Mutations in a nanobody designed against UPF0235 protein HND53_08985

The target was UPF0235 protein HND53_08985 from Pseudomonadota.

Target sequence: MSFYDWQDKNLLLKLHVQPRAKENSIVGIYNDNLKLKIKSPPVENKANKEIASYLAKEFSVTKSNVELISGQLNRDKKFLVKGVNVLPEWFKDLTE

Starting nanobody, numbered sequentially along the chain: EVQLVESGGGLVQAGGSLRLSCVASGITGGLRNAAWYRQPPGNERDWVATIFGTLTFYADSVKGRFTVSRDNAKNTLYLQMNSLEPEDTATYYCWDNDYDIWGQGTLVTVSS

Co-folded model of the target and the binder:
């Protein structure tokens, strides 16, 4: 139903990932998932590592606090962001 | 060399239970960030459960029935599967996120 779920300060995000984009960006919501464009080639560890790095920057947490939970081989992925204290504007815009 | 070996699969009737094991060898401290996936016959590999440190996560289809756990002393990841349904029939794979390695899989067949 929703692209996100909270467990205290830990944020679980459901993503639909579009690889091979010109730049990393949040596009909006697609089928109840947060649609994310990423520069990396499709699938594999490169894409997952770039998503983790991007989310870490967006939520102002260290990269070790962002982990792939599900969807290692799929474009539909779940990531956990631990210790969230600050929300990016796009998150507030999509969840208000 | 680094290897993951799954075991514990087999034939079980609906409503039954199985416990899968995944043993990591060649790795000190492996399977801290690890997951179970499954591939039903003729389908893609789907996520089942993840362990990340002390946190666990489950696909909706298995919540309340499956439990993932880890024994650090044995370097082993477990999947306890209860109340099995025919839809749980699949080859189950263990994956270590930190090393990005997969096991060879263990077949689970659930009959009606």
């Amino acid at each position: 139903m929703s692209f996100y779920d909270w467990q205290d300060k830990n944020l679980l995000l459901k993503l639909h990932v579009q690889p091979r984009a010109k730049e990393n960006s949040i596009v909006g919501i697609y089928n109840d998932n947060l649609k994310l464009k990423i520069k990396s080639p499709p699938v594999e560890n490169k894409a997952n590592k770039e998503i983790a790095s991007y989310l870490a920057k967006e939520f102002s947490v260290t990269k070790s606090n962002v982990e792939l939970i599900s969807g290692q081989l799929n474009r539909d992925k779940k990531f956990l962001v631990k210790g969230v204290n600050v929300l990016p504007e796009w998150f507030k815009d999509l969840t208000e | 060399e680094v290897q993951l070996v799954e075991s514990g699969g087999g034939l079980v009737q609906a409503g039954g239970s199985l416990r899968l094991s995944c043993v990591a060898s060649g790795i000190t401290g492996g399977l801290r960030n690890a997951a179970w996936y499954r591939q039903p016959p003729g389908n893609e590999r789907d996520w089942v459960a993840t362990i990340f440190g002390t946190l666990t996560f489950y696909a909706d289809s298995v919540k309340g029935r499956f439990t993932v756990s880890r024994d650090n002393a044995k370097n082993t990841l477990y999947l306890q599967m209860n109340s099995l349904e025919p839809e749980d029939t699949a080859t189950y794979y263990c994956w270590d996120n930190d090393y990005d390695i997969w096991g060879q899989g263990t077949l689970v067949t659930v009959s009606s």

None of these binders was made or assayed, and all structures and binding effects are predictions.

In design 1, Asp100Asn was predicted to bind neither more tightly nor more loosely than the starting nanobody. Asp100, in the binder's CDR3, had hydrogen-bonded to target Asn45 and Gln72. The neutral amide could not be placed reliably, so its contacts were unknown, and the mutation was not kept.

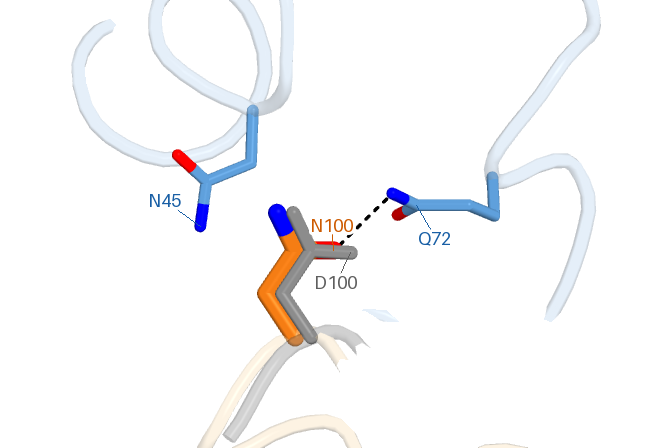
Asp100Asn is shown with target Asn45 and Gln72, with the old side chain gray, the new one orange and target residues blue. The close-ups each come from a single predicted structure, whose polar contacts are dashed; some don't hold up in repeat predictions, and the text doesn't count them.

In design 2, Ala34Met likely won on binding against the running best and was carried forward. Neither residue at this CDR1 position touched the target consistently, but binder Arg32 gained a salt bridge with target Glu67. The larger side chain may have acted indirectly, by repositioning the loop.

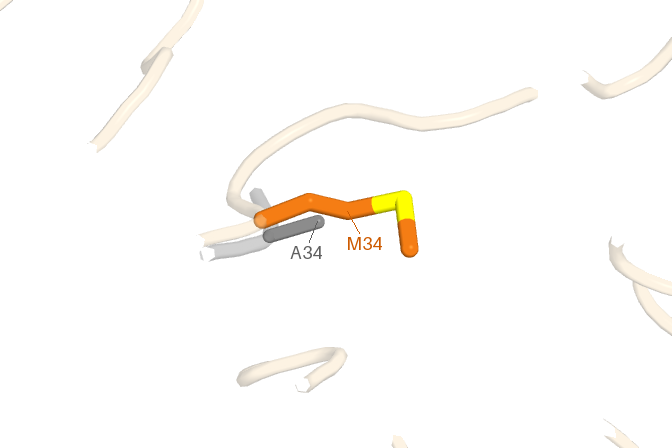
Ala34Met is shown, with no target residue close enough to be drawn.

For design 3, Trp95Tyr, the computed verdict on binding was impairment. In CDR3, Trp95 had packed against target Leu68 and Gln72. Tyrosine added a hydrogen bond to Gln72 but no longer reached Leu68, suggesting that the broader indole ring was worth more than the polar contact.

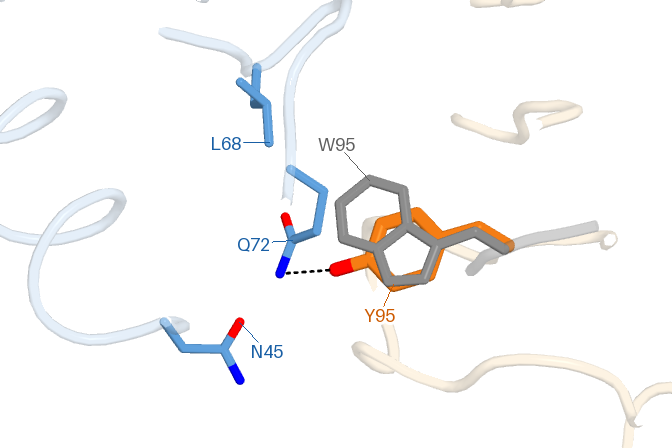
Trp95Tyr is shown with target Asn45, Leu68 and Gln72.

In design 4, grafting Gly29Phe+Asp100Asn onto the running best improved its predicted grip, and both were kept. CDR1 position 29 made no lasting target contact before or after, Asn100 retained the hydrogen bond to target Gln72, and binder Arg32 lost its salt bridge. These contacts did not explain the gain, and neither mutation could be credited alone.

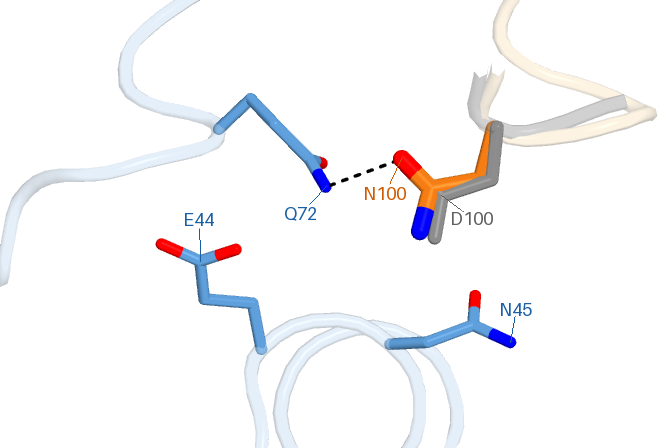
Asp100Asn is shown with target Glu44, Asn45 and Gln72.

In design 5, Leu55Lys+Asn100Ile likely made a far looser binder than the running best. Leu55, in CDR2, had only grazed target Gln7, Asn10 and Leu80, while Asn100 had hydrogen-bonded to Gln72. No dependable binding pose emerged. An isoleucine side chain cannot form that bond, but the new lysine may also have contributed.

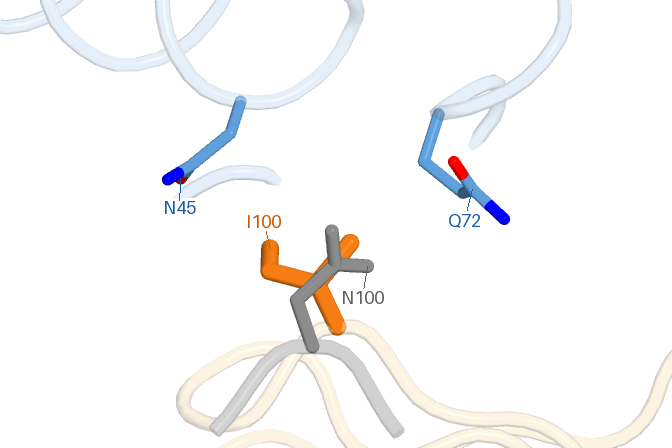
Asn100Ile is shown with target Asn45 and Gln72.

In design 6, Asn33Asp likely lost heavily on binding against the running best. Asn33, in CDR1, had hydrogen-bonded to target Glu67 and the backbone of Leu68. The variant's pose was uncertain, but aspartate lacks the amide's donor group and would plausibly be repelled by Glu67.

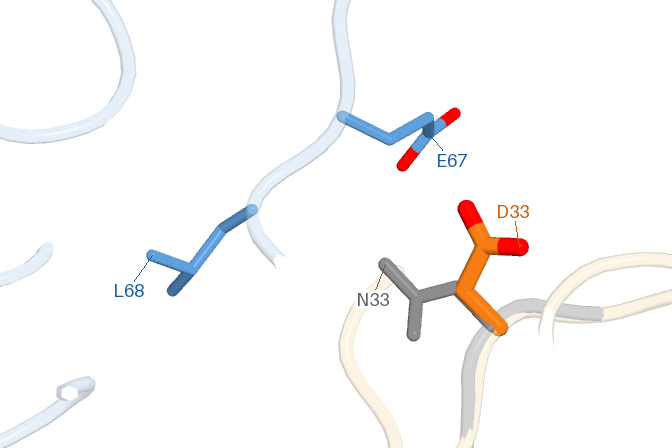
Asn33Asp, laid onto the earlier design's pose, is shown with target Glu67 and Leu68.

With Thr50Ile in design 7, the predicted verdict was severe impairment. Thr50, in CDR2, had packed against target Ile69 and hydrogen-bonded to its backbone. The variant could not be positioned with confidence. Isoleucine is similarly branched but has no hydroxyl, so the site probably needed that polar group.

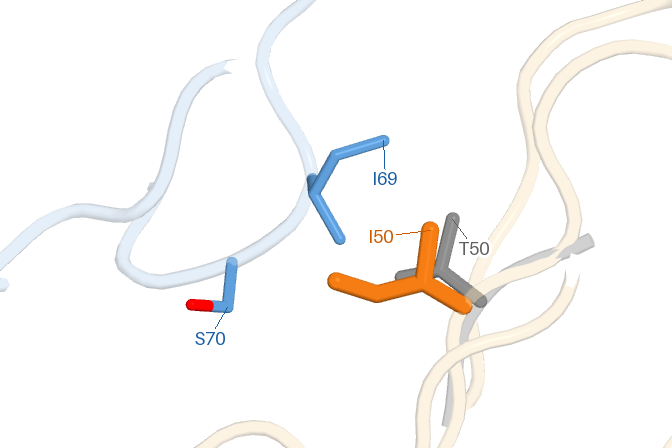
Thr50Ile, laid onto the earlier design's pose, is shown with target Ile69 and Ser70.

In design 8, adding Asn33Tyr greatly loosened the modelled grip of the running best. No reliable arrangement replaced the asparagine's bonds to target Glu67 and Leu68. The aromatic ring may have been too bulky to sit so close to the target strand.

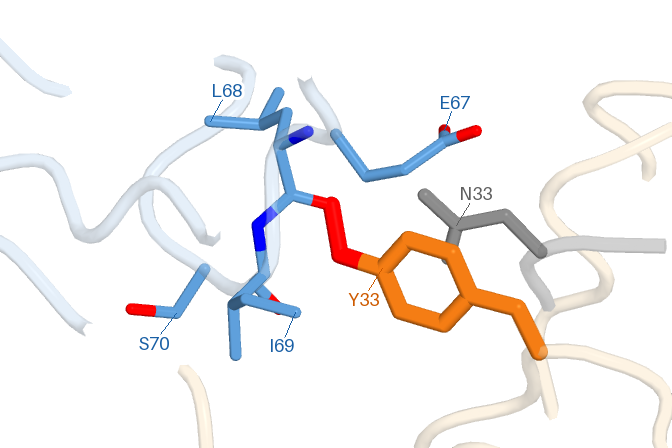
Asn33Tyr is shown with target Glu67, Leu68, Ile69 and Ser70.

In design 9, Phe52Lys likely made a looser binder than the running best. Phe52, in CDR2, had rested against target Glu67, Leu80 and Lys82. Lysine formed a salt bridge with Glu67 but gave up the other packing and approached the like-charged Lys82, which may have outweighed the new ion pair.

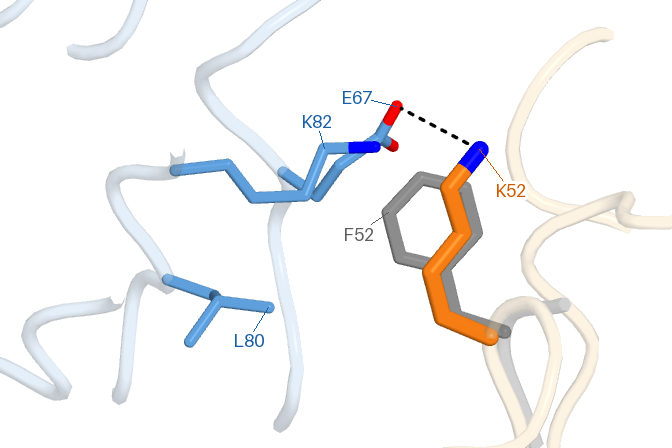
Phe52Lys is shown with target Glu67, Leu80 and Lys82.

In design 10, Gly53Glu+Asn100Asp likely tied with the running best on binding and was not retained. CDR2 position 53, previously without a stable contact, formed a salt bridge with target Lys82, and Asp100 bonded to Asn45 as well as Gln72. Binder Trp95 lost its packing against target Leu68, possibly offsetting these additions.

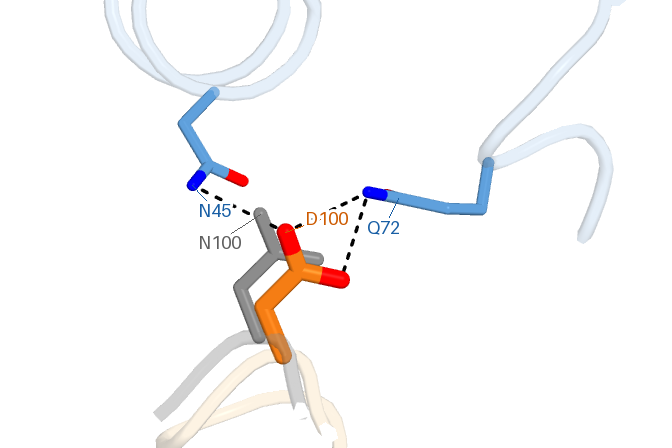
Asn100Asp is shown with target Asn45 and Gln72.

For design 11, Phe52His+Asn97Phe, the expected verdict on binding was severe impairment. Phe52 had covered target Glu67, Leu80 and Lys82, and Asn97 in CDR3 had hydrogen-bonded to Glu67. Neither replacement could be placed reliably, and this design alone could not separate their effects.

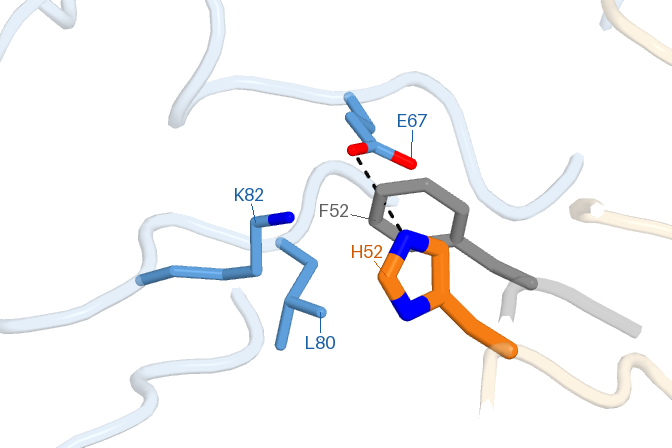
Phe52His is shown with target Glu67, Leu80 and Lys82.

In design 12, Phe52His alone left the predicted grip about unchanged and was not kept. Histidine still packed against target Glu67 and hydrogen-bonded to Lys82, but lost Leu80. Binder Asn100 gained a bond to target Asn45, while Trp95 lost contact with Leu68. This tolerance implicated Asn97Phe in the preceding loss, perhaps because it put a bulky nonpolar ring beside Glu67.

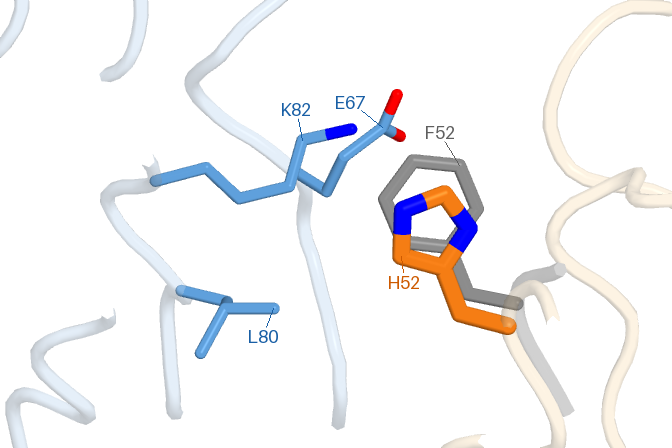
Phe52His is shown with target Glu67, Leu80 and Lys82.

In design 13, Phe52Leu likely made a tighter binder and became the running best. Leucine kept only the packing against target Glu67, and binder Asn97 lost its hydrogen bond to that residue. The reduced contacts did not account for the gain, although a more compact hydrophobic side chain may have fitted better.

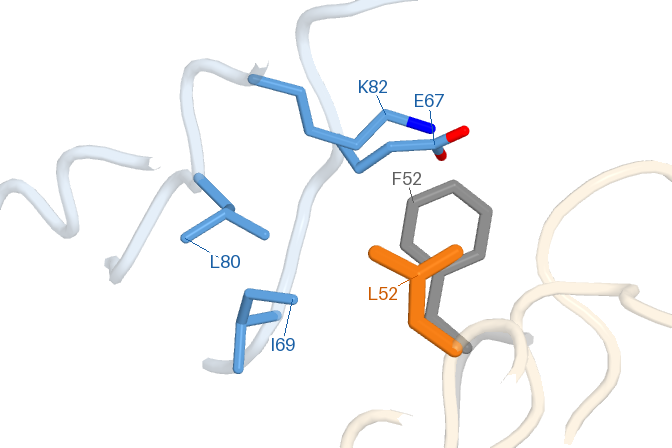
Phe52Leu is shown with target Glu67, Ile69, Leu80 and Lys82.

In design 14, Asn33Tyr likely lost by a wide margin against the new running best. Asn33 had still bonded to target Glu67 and Leu68, and the tyrosine variant again had no trustworthy pose. The smaller residue at binder position 52 apparently did not help to accommodate the ring.

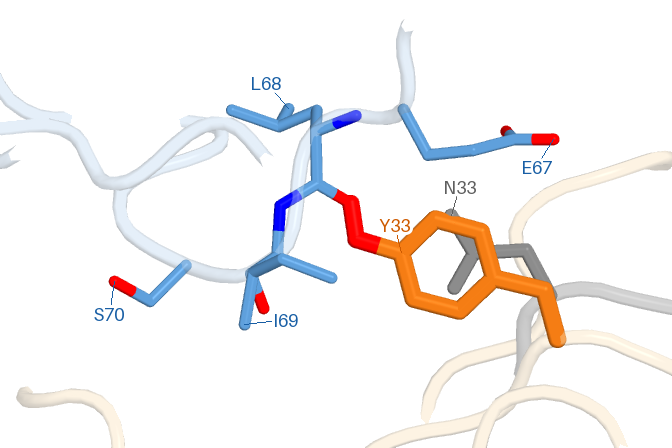
Asn33Tyr is shown with target Glu67, Leu68, Ile69 and Ser70.

With Asn33Ser+Leu55Phe in design 15, the computed verdict was impairment. Serine kept the bond to the target Leu68 backbone but not to Glu67, which binder Arg32 engaged instead through packing and a salt bridge. Phe55, like leucine, merely brushed target Gln7, Asn10 and Leu80. The shorter serine was a plausible cause, but it was not tested alone.

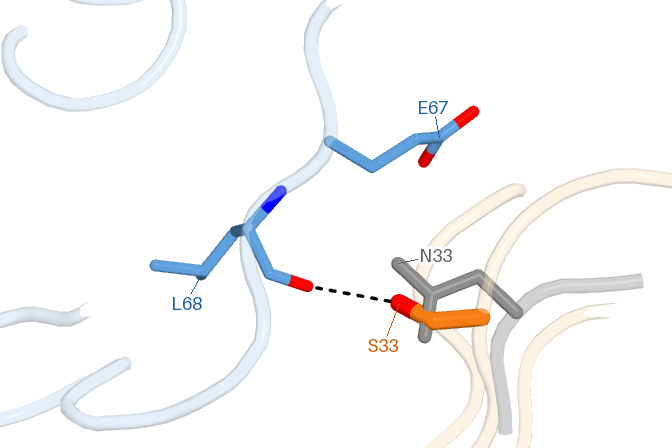
Asn33Ser is shown with target Glu67 and Leu68.

In design 16, grafting Gly53Asn onto the running best improved its modelled grip, and the mutation was carried forward. Asparagine added only a faint contact with target Lys82. Binder Arg32 regained its salt bridge with target Glu67, while Asn33 lost its bond to Glu67 and Tyr37 its packing against Gln72. The benefit may have come from a small rearrangement of the loops.

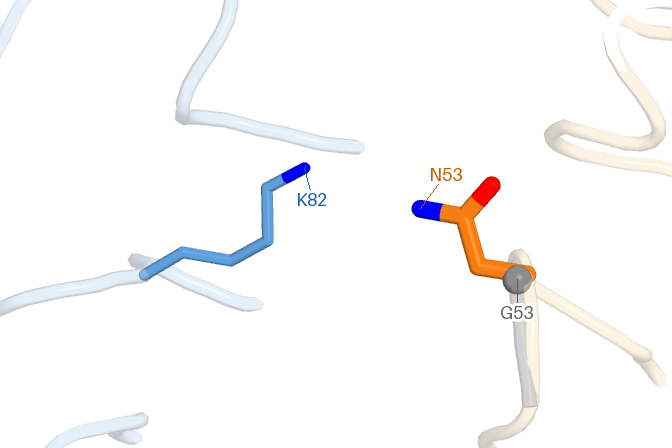
Gly53Asn is shown with target Lys82.

In design 17, Leu52Ala likely made a much looser binder than the running best. Leucine had packed against target Glu67, whereas alanine scarcely reached Glu67 and Ile69. Binder Arg32 lost its salt bridge as Asn33 recovered its bond to Glu67. A methyl group was probably too small to fill the site.

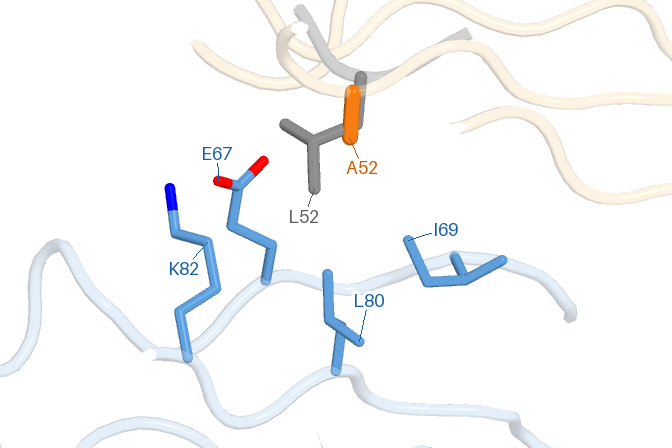
Leu52Ala is shown with target Glu67, Ile69, Leu80 and Lys82.

In design 18, Asn33Arg likely lost badly on binding against the running best. Arginine preserved the bond to the target Leu68 backbone, packed against Glu67 and Leu68, and formed a salt bridge with Glu67. Binder Phe57, however, lost contact with target Leu12. The long side chain may have disturbed the overall fit despite its added contacts.

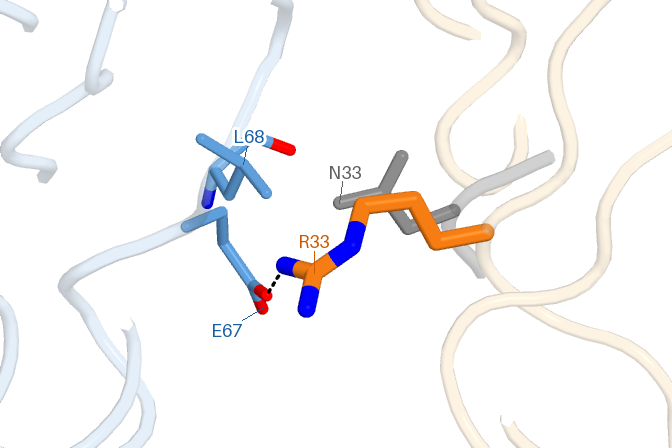
Asn33Arg is shown with target Glu67 and Leu68.

The overall best was design 16, carrying Gly29Phe+Ala34Met+Phe52Leu+Gly53Asn+Asp100Asn. It was predicted to bind far better than the starting nanobody, with a confidently modelled interface.

Final sequence: EVQLVESGGGLVQAGGSLRLSCVASGITFGLRNMAWYRQPPGNERDWVATILNTLTFYADSVKGRFTVSRDNAKNTLYLQMNSLEPEDTATYYCWDNDYNIWGQGTLVTVSS

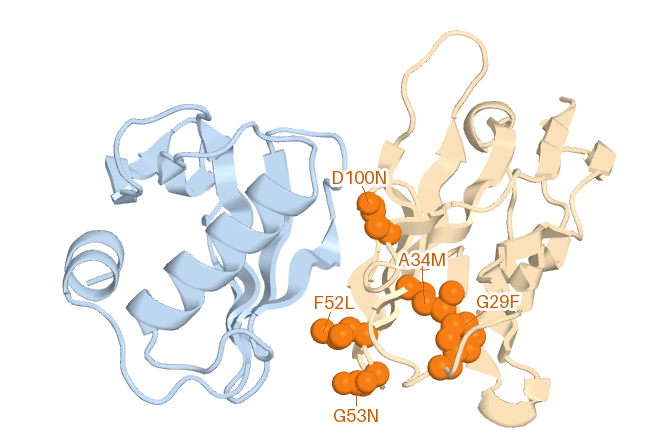
The final complex is shown with the target pale blue, the binder pale orange and side chains that differ from the start as orange spheres.

The predictions favored a binder that hydrogen-bonded along the target backbone from Leu68 to Gln72, using Asn33, Thr50 and the framework residues Tyr37 and Trp47. Around these bonds, binder Phe57 packed against target Leu12, Ile69 and Leu80, Arg45 and Trp102 against Leu73, and Arg32 paired with Glu67. Of these, only positions 33 and 50 were varied.

Position 33 favored the compact neutral amide of asparagine, position 50 threonine over isoleucine, and position 95 tryptophan over tyrosine. Position 52 favored an uncharged side chain large enough to pack against target Glu67, with leucine best. Position 100 accepted asparagine or aspartate near target Asn45 and Gln72. Met34 and Asn53 appeared to help indirectly. The predictions argued against charged or bulky residues at 33, lysine or alanine at 52, and probably phenylalanine at 97, and against adding salt bridges to target Glu67 at the expense of fit.